# Shaping a nanobody's interface with a MoaD/ThiS family protein

The starting design is a 125-residue nanobody that sits against the strands and adjoining loops of a MoaD/ThiS family protein, using its three binding loops (CDRs) and part of its framework.

Target sequence: MQWQVTIDDDVQKIDLPKGSTASDLVNRLKLHPDGLLVVTDEEKMRPIPLISKLPDMPIRIILVASGG

Starting nanobody: QVQLQESGGGLVQAGGSLRLSCAASGGTSSINLMGWFRQAPGKEREFVAASNWSDGDTYYADSVRGRFTISRDNAKNTVYLEMNSLKPEDTAVYYCAALARRGGLSRFSNVKFFWGQGTQVTVSS

Here is the predicted structure of the unmutated complex.
């Protein structure tokens, strides 16, 4: 299954098994889970808990240090 | 620019409670999420809790779920973090954070965190 993932201005397509969690995505991207927030990439951004399954929609990862 | 002011930190015994406040000013219509991160000595800043600005939905890190409660007062542009059953491992500088758009665009290309100065919470055994 493929998700569109945006980090800052960088957009990627990431393949993960169906039912993968936000933690699985963060690990695939080799990011530190304590230094970020995973949200739905829509007008009303909604945090996705790390233990939760990724919804079938665009995802945004916001880095604590980004925009610095 | 969004400006954030924390208050309410301090020293408390394990098992005790504290309430943090964070007031937002400047550009608050651009806020999407508002909440809290914390940083203990020698560790990275980590997510604690957030509330969605438009509908008040709440989100928590697993380590604080069931012990901490985030709430907001829309009239004051303020979020609160009620911390109960505090543990020594909750000791950290707590930072208020707002996730907001810059530049007035409706898309997310300019979404950033804005930070307060931090307030120290110390939980003694």
């Amino acid at each position: 299954m493929q998700w569109q993932v945006t980090i800052d201005d960088d957009v990627q397509k990431i393949d993960l098994p169906k039912g993968s969690t936000a933690s699985d995505l963060v690990n695939r991207l080799k990011l530190h889970p304590d230094g970020l927030l995973v949200v739905t990439d829509e007008e009303k951004m909604r945090p996705i808990p790390l233990i939760s399954k990724l919804p079938d929609m665009p995802i945004r990862i916001i880095l604590v240090a980004s925009g610095g | 620019q969004v400006q954030l002011q924390e208050s309410g930190g301090g020293l408390v015994q394990a098992g005790g409670s504290l309430r943090l406040s964070c007031a937002a000013s400047g550009g608050t219509s651009s806020i999407n999420l508002m909440g809290w991160f914390r940083q203990a000595p020698g560790k990275e800043r980590e997510f604690v809790a957030a509330s969605n600005w438009s509908d008040g939905d709440t989100y928590y890190a697993d380590s604080v779920r069931g012990r901490f409660t985030i709430s907001r007062d829309n009239a004051k542009n303020t979020v609160y973090l009620e911390m109960n059953s505090l543990k020594p491992e909750d000791t950290a500088v707590y930072y208020c954070a707002a996730l907001a758009r810059r530049g007035g665009l409706s898309r997310f290309s300019n979404v950033k965190f804005f930070w307060g100065q931090g307030t120290q919470v110390t939980v003694s055994s």

Numbering runs sequentially along each chain, and residues are the binder's unless marked as the target's. In CDR2, Asp55 and Asp57 form salt bridges with target Lys44. Asn32, Leu99 and Val111 gather around target Met45, while Phe113 covers a hydrophobic patch of target Leu37, Ile62 and Val64.

All structures and binding effects here are computed and would need experiments to confirm them. Each trial modifies the working design, the best so far, and is compared with it.

## The loop around target Lys44 and Met45

Trial 1 combines Asn32Tyr, Asn52Arg and Asp55Gly, and ranks worse. Both original asparagines hydrogen-bond to the target loop's backbone, and Asp55 pairs with target Lys44. Disrupting these polar contacts is a plausible cost, but the variant cannot be placed reliably.

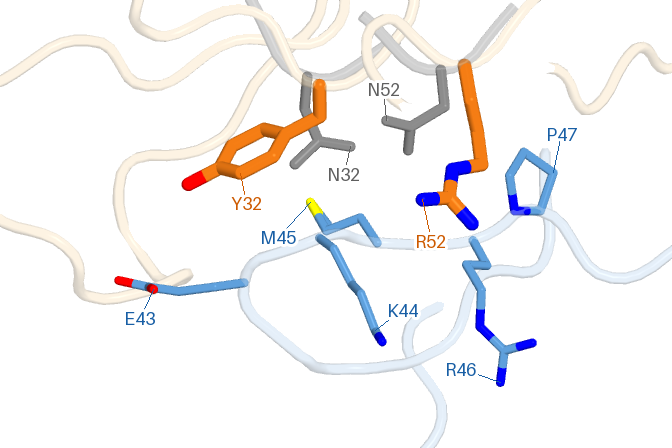
Asn32Tyr and Asn52Arg beside target residues Glu43 through Pro47, with old side chains in gray, new ones in orange and the target's residues in blue. Each close-up shows one of several predicted models, with close polar atoms joined by dashes; the text follows the consensus of the predictions, so the two can differ.

Trial 2, Asn32Lys with Ser109Ala, leaves the ranking about the same. It replaces the asparagine that bonds to the backbone of target Glu43 and Met45, and a serine that only grazes the target. The new arrangement is uncertain, and neither substitution is kept.

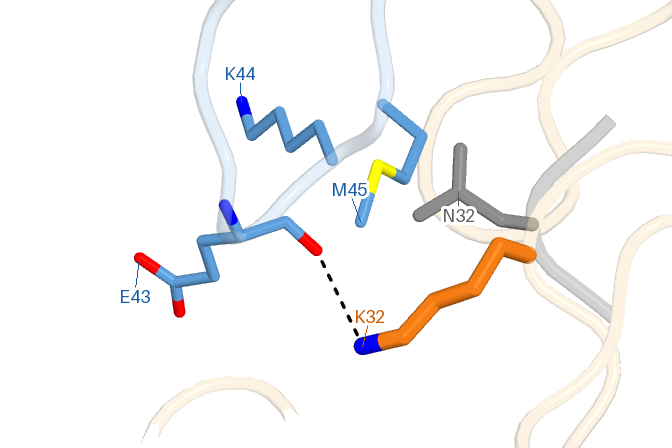
Asn32Lys beside target Glu43, Lys44 and Met45.

In trial 3, Asn32Tyr, Asn52Arg and Gly104Pro are predicted to weaken binding. Gly104 has no lasting target contact, and the variant's placement is unclear. Suspicion falls on the bulky pair shared with trial 1, though neither member is tested alone.

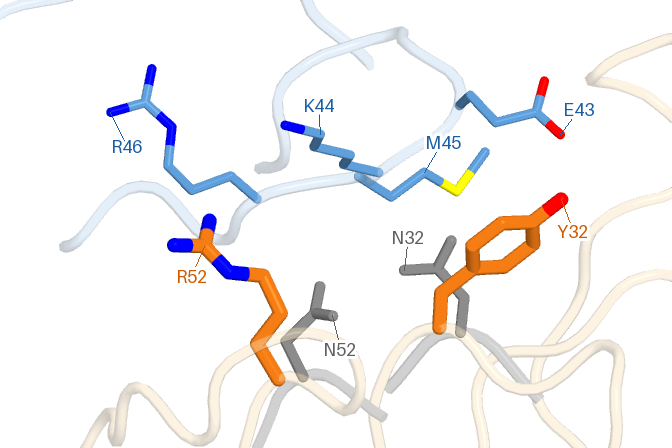
Asn32Tyr and Asn52Arg with target residues Glu43 through Arg46.

Trial 4 brings Arg102Lys and Phe108Met, with essentially no change in predicted binding. Position 102 makes no stable contact either way. The flexible methionine keeps phenylalanine's contact with target Glu42 and trades target Glu43 for Met45, apparently an even exchange. The starting design stays.

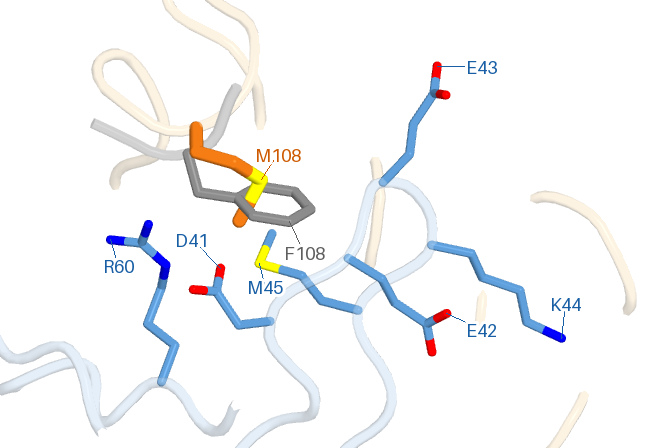
Phe108Met near target Glu42, Glu43, Met45 and Arg60.

## CDR2 and the target's hydrophobic strands

Trial 5 joins Tyr59Trp, Leu99Ile and Arg102Lys, and ranks better. Trp59 lies against target Arg46 and Pro47, as tyrosine did. Ile99, branched closer to its backbone than leucine, keeps target Ile62 and meets target Leu37 in place of Met45. Lys102 still has no regular partner.

The nanobody also shifts. Lys112 gains a salt bridge to target Asp8 and contact with target Ala65, Phe47 moves from target Leu37 to Pro49, and Trp115 leaves target Val64. The benefit may lie in this new seating, and no single substitution can claim it. All three enter the working design.

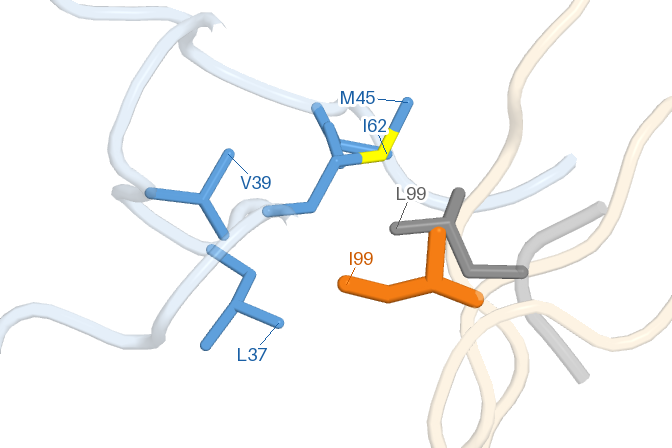
Leu99Ile among target Leu37, Val39, Met45 and Ile62.

Asp55Glu, alone in trial 6, is computed to be unfavorable. Glutamate retains the charge that pairs with target Lys44 but adds a carbon. Reach therefore seems to matter along with charge, although there is no dependable structure to show how.

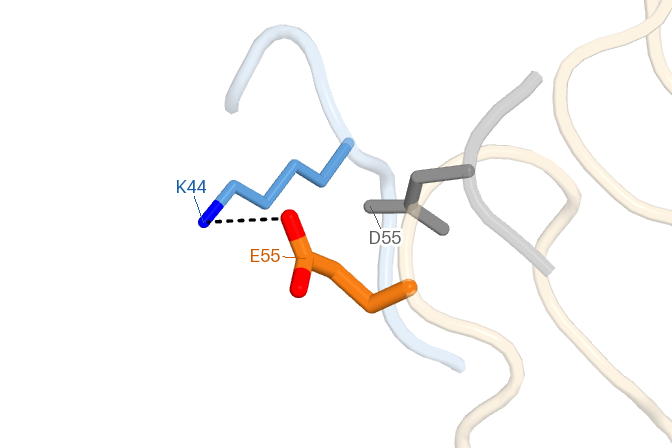
Asp55Glu beside target Lys44.

Trial 7 makes Asp57Leu, Phe108Leu and Ser109Ala, and ranks worse. In the working design, Asp57 pairs with target Lys44, Phe108 touches target Met45, and Ser109 now hydrogen-bonds to target Asp9. The variant's geometry is unresolved, but its nonpolar replacements cannot supply those polar bonds, a likely cost.

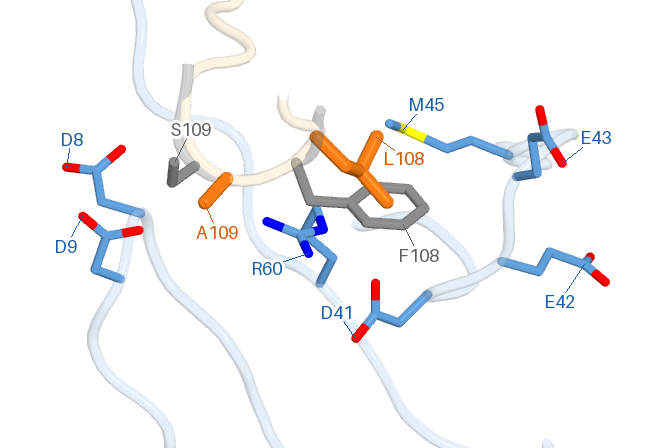
Phe108Leu and Ser109Ala near target Asp8, Asp9, Met45 and Arg60.

In trial 8, Phe113Leu is predicted to strengthen binding. Leucine gives up the ring's contacts with target Leu37 and Ile62, while retaining those with target Leu36 and Val64 and the backbone hydrogen bonds to target Leu63 and Ala65. A smaller hydrophobic side chain may fit more comfortably where the backbones meet, despite touching less. Leu113 is carried forward.

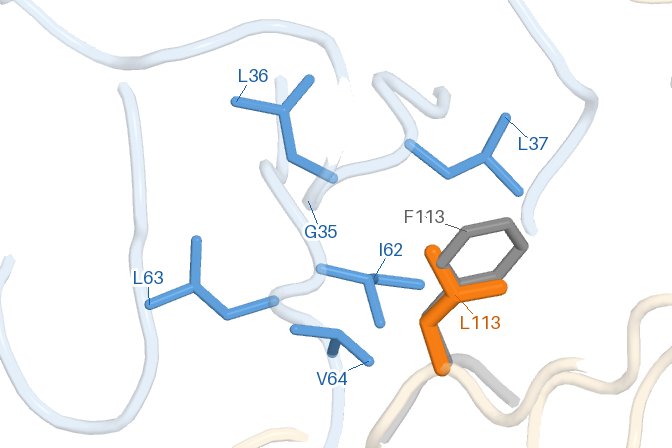
Phe113Leu among target Leu36, Leu37, Ile62, Leu63 and Val64.

## Charged partners and neighboring packing

With Asp55Gly alone, trial 9 ranks far worse. Glycine loses the salt bridge to target Lys44, and the damage spreads: Asp57 loses its own bridge, Asn52 its hydrogen bond to that lysine's backbone, and Trp59 its packing against it. Asp55 appears to hold this cluster together.

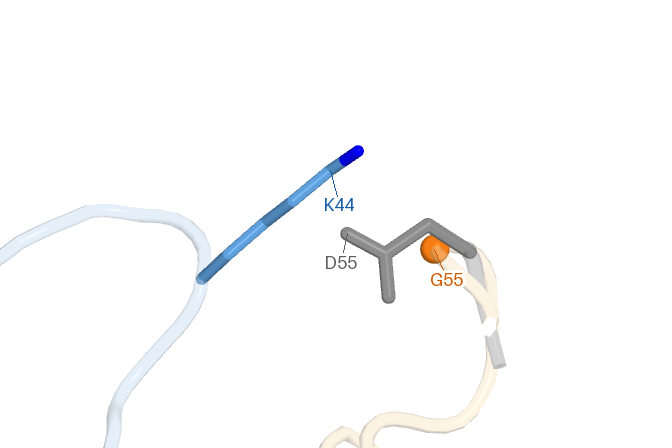
Asp55Gly beside target Lys44.

Trial 10 combines Asp55Gly, Ile99Ser and Leu113Lys, and is computed to be strongly unfavorable. No reliable placement emerges. Polar side chains probably suit the hydrophobic surface beneath positions 99 and 113 poorly, but Asp55Gly could explain the drop by itself.

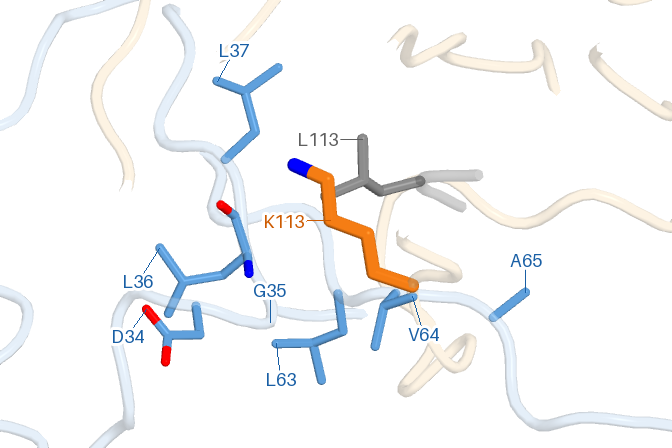
Leu113Lys, overlaid on the earlier design's pose, near target Leu36, Leu37, Val64 and Ala65.

Asn32Trp and Phe114Ile, in trial 11, are predicted to weaken binding greatly. Trp32 still touches target Met45, but Ile114 scarcely reaches target Ala65, where phenylalanine rested. Ser109 gains contact with target Asp8, while Asn52, Phe108 and Leu113 lose their respective holds on target Lys44, Met45 and Val64. Either the large new ring or the shorter residue at 114 could be responsible.

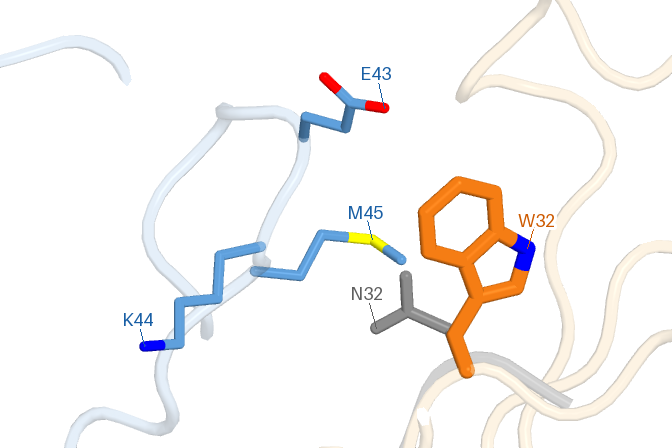
Asn32Trp beside target Glu43, Lys44 and Met45.

Trial 12 reverses a charge with Lys112Glu and ranks far worse. Contact with target Ala65 survives, and Leu113 adds target Leu37, but the salt bridge to target Asp8 disappears. Putting an acid near that aspartate probably turns attraction into repulsion.

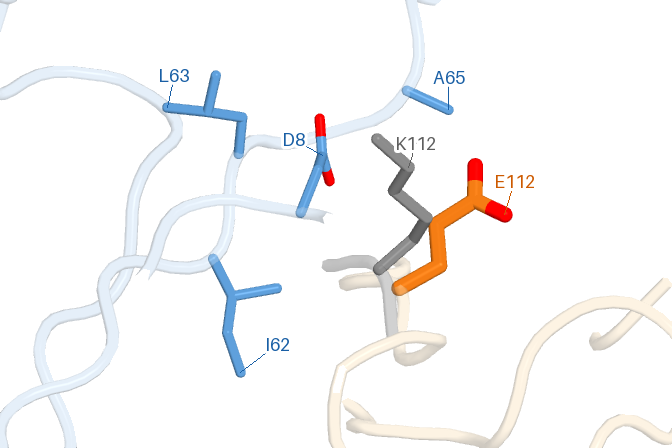
Lys112Glu with target Asp8, Ile62, Leu63 and Ala65.

## CDR3 along the target's C-terminal segment

In trial 13, Leu33Met with Leu113Gly is computed to be unfavorable. Met33 only brushes target Pro47, where leucine sat firmly, and glycine has no side chain to cover target Leu36 and Val64. Neighboring Lys112 and Phe114 also lose their contacts, suggesting a loosened CDR3. New framework contacts with target Pro33 and Asp34 apparently do not compensate.

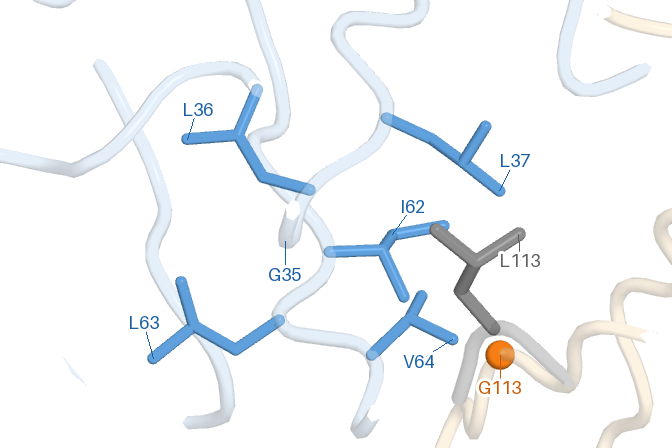
Leu113Gly near target Leu36, Leu37, Ile62 and Val64.

Trial 14 pairs Ser109Arg with the reversion Leu113Phe, and ranks much worse. Arginine forfeits serine's hydrogen bond to target Asp9. The restored ring reaches target Leu37 and Ile62, but the backbone bond to target Leu63 is lost, as is Asn52's bond to target Lys44. Trial 8 already favors leucine, and the arginine may add to the penalty.

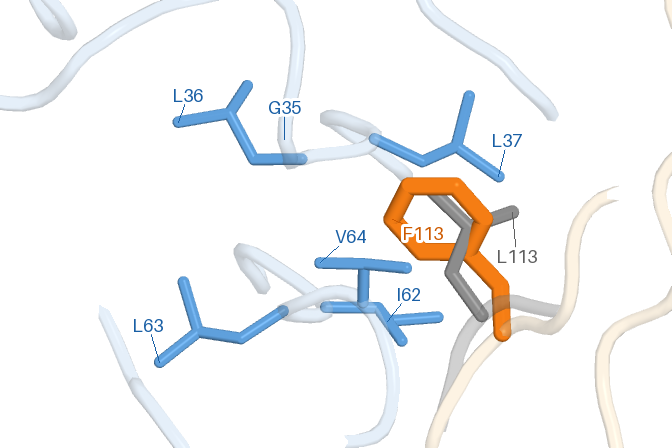
Leu113Phe among target Leu36, Leu37, Ile62, Leu63 and Val64.

## CDR1 and CDR3 across the binding face

Asn32Leu, in trial 15, is computed to be about neutral and is not kept. Leucine touches target Met45 just as asparagine does, while Val111 loses contact with that methionine. Added hydrophobicity alone seems to buy little here.

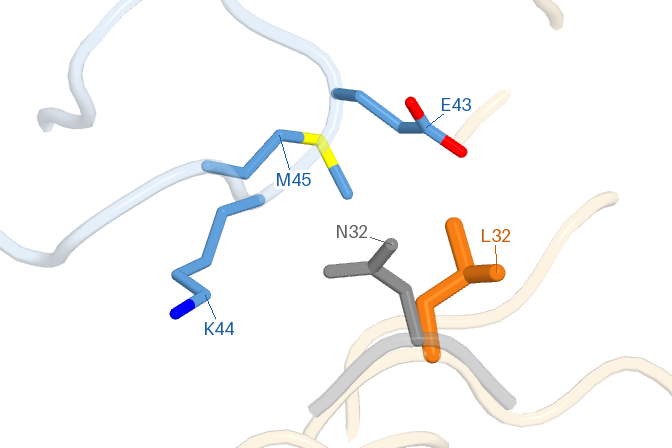
Asn32Leu beside target Glu43, Lys44 and Met45.

Trial 16, Gly104Ser with Lys112Glu, is predicted to weaken binding sharply. Position 104 remains without a stable partner, while the salt bridge to target Asp8 vanishes again. Among other rearrangements, Leu113 loses its backbone bond to target Leu63. Given trial 12, the charge reversal is the likely cause.

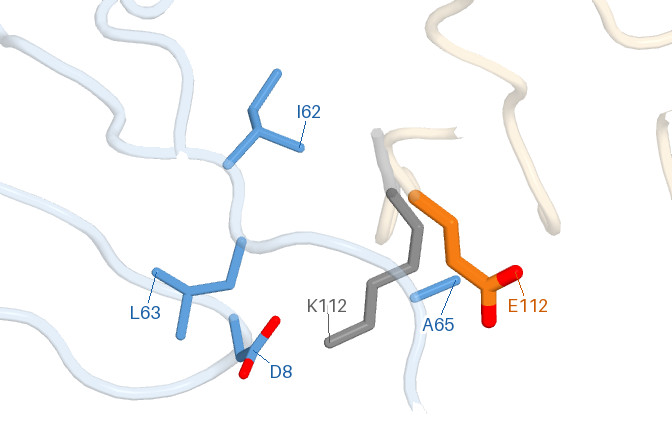
Lys112Glu near target Asp8, Leu63 and Ala65.

Leu33Ile and Phe108Ile together rank worse in trial 17. Position 33 moves from target Pro47 to Met45, and position 108 keeps target Met45 but loses Glu43. Asn52's hydrogen bond to target Lys44 also goes. The isoleucines may be a poorer shape for this loop, though their effects cannot be separated.

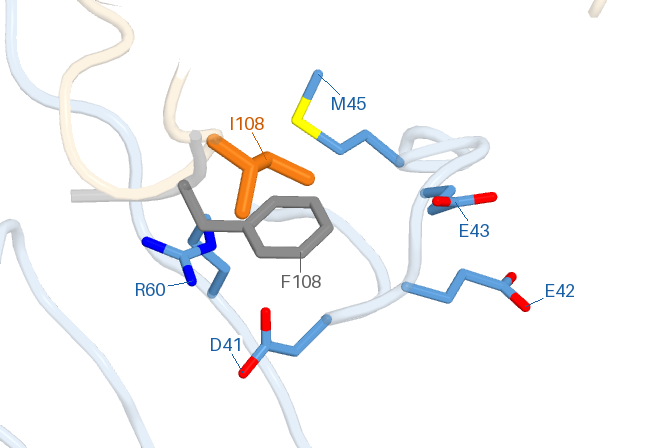
Phe108Ile near target Glu42, Glu43, Met45 and Arg60.

Trial 18 combines Asn32Phe and Phe108Leu, and is computed to be favorable. Phe32 maintains contact with target Met45, and aromatic rings often pair well with methionine. Leu108 also keeps that contact while exchanging target Glu43 for Arg60, and Ser109 gains packing against target Asp8. A better fit around the methionine is plausible, but the credit belongs to the pair. Both join the working design.

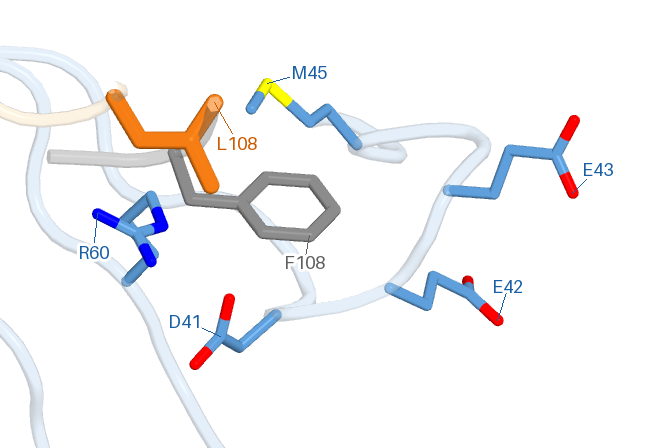
Phe108Leu near target Glu42, Glu43, Met45 and Arg60.

In trial 19, Leu113Tyr ranks far worse. Leucine rests against target Leu36 and Val64, with its backbone bonded to target Leu63 and Ala65. A larger ring bearing a hydroxyl may disturb that close fit, although the variant's position is too uncertain to tell.

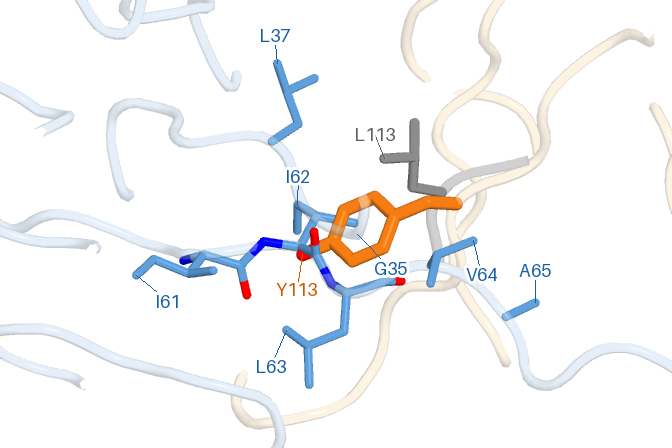
Leu113Tyr, overlaid on the earlier design's pose, near target Leu37, Ile62, Leu63, Val64 and Ala65.

## The whole interface

The best design comes from trial 18 and carries Asn32Phe, Tyr59Trp, Leu99Ile, Arg102Lys, Phe108Leu and Phe113Leu. It ranks far better than the start, and its interface is predicted with moderate confidence.

Final nanobody: QVQLQESGGGLVQAGGSLRLSCAASGGTSSIFLMGWFRQAPGKEREFVAASNWSDGDTWYADSVRGRFTISRDNAKNTVYLEMNSLKPEDTAVYYCAAIARKGGLSRLSNVKLFWGQGTQVTVSS

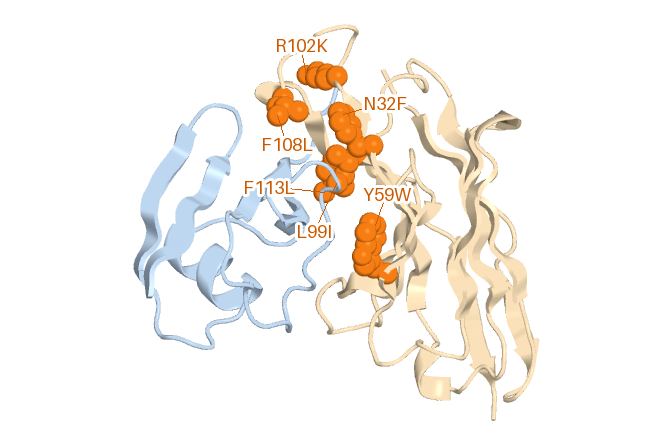
The final complex, with the target in pale blue, the binder in pale orange and side chains that differ from the start as orange spheres.

The predictions favor a binder that matches the target's charges on either side of a hydrophobic center. Target Lys44 is best served by aspartate at 55, supported by Asp57, Asn52 and Trp59. Target Asp8 calls for a positive partner, Lys112, with the small, polar Ser109 nearby to bond with target Asp9.

Between them, shape appears to count for more than bulk. Leucine is the preferred residue tried at 113, where it covers target Leu36 and Val64 and lets the backbones pair. Ile99 against target Leu37 and Ile62, and Phe32 and Leu108 around target Met45, are also favored, though only as parts of combinations. The predictions argue most directly against removing or lengthening the side chain of Asp55, placing an acid at 112, or putting an aromatic ring at 113.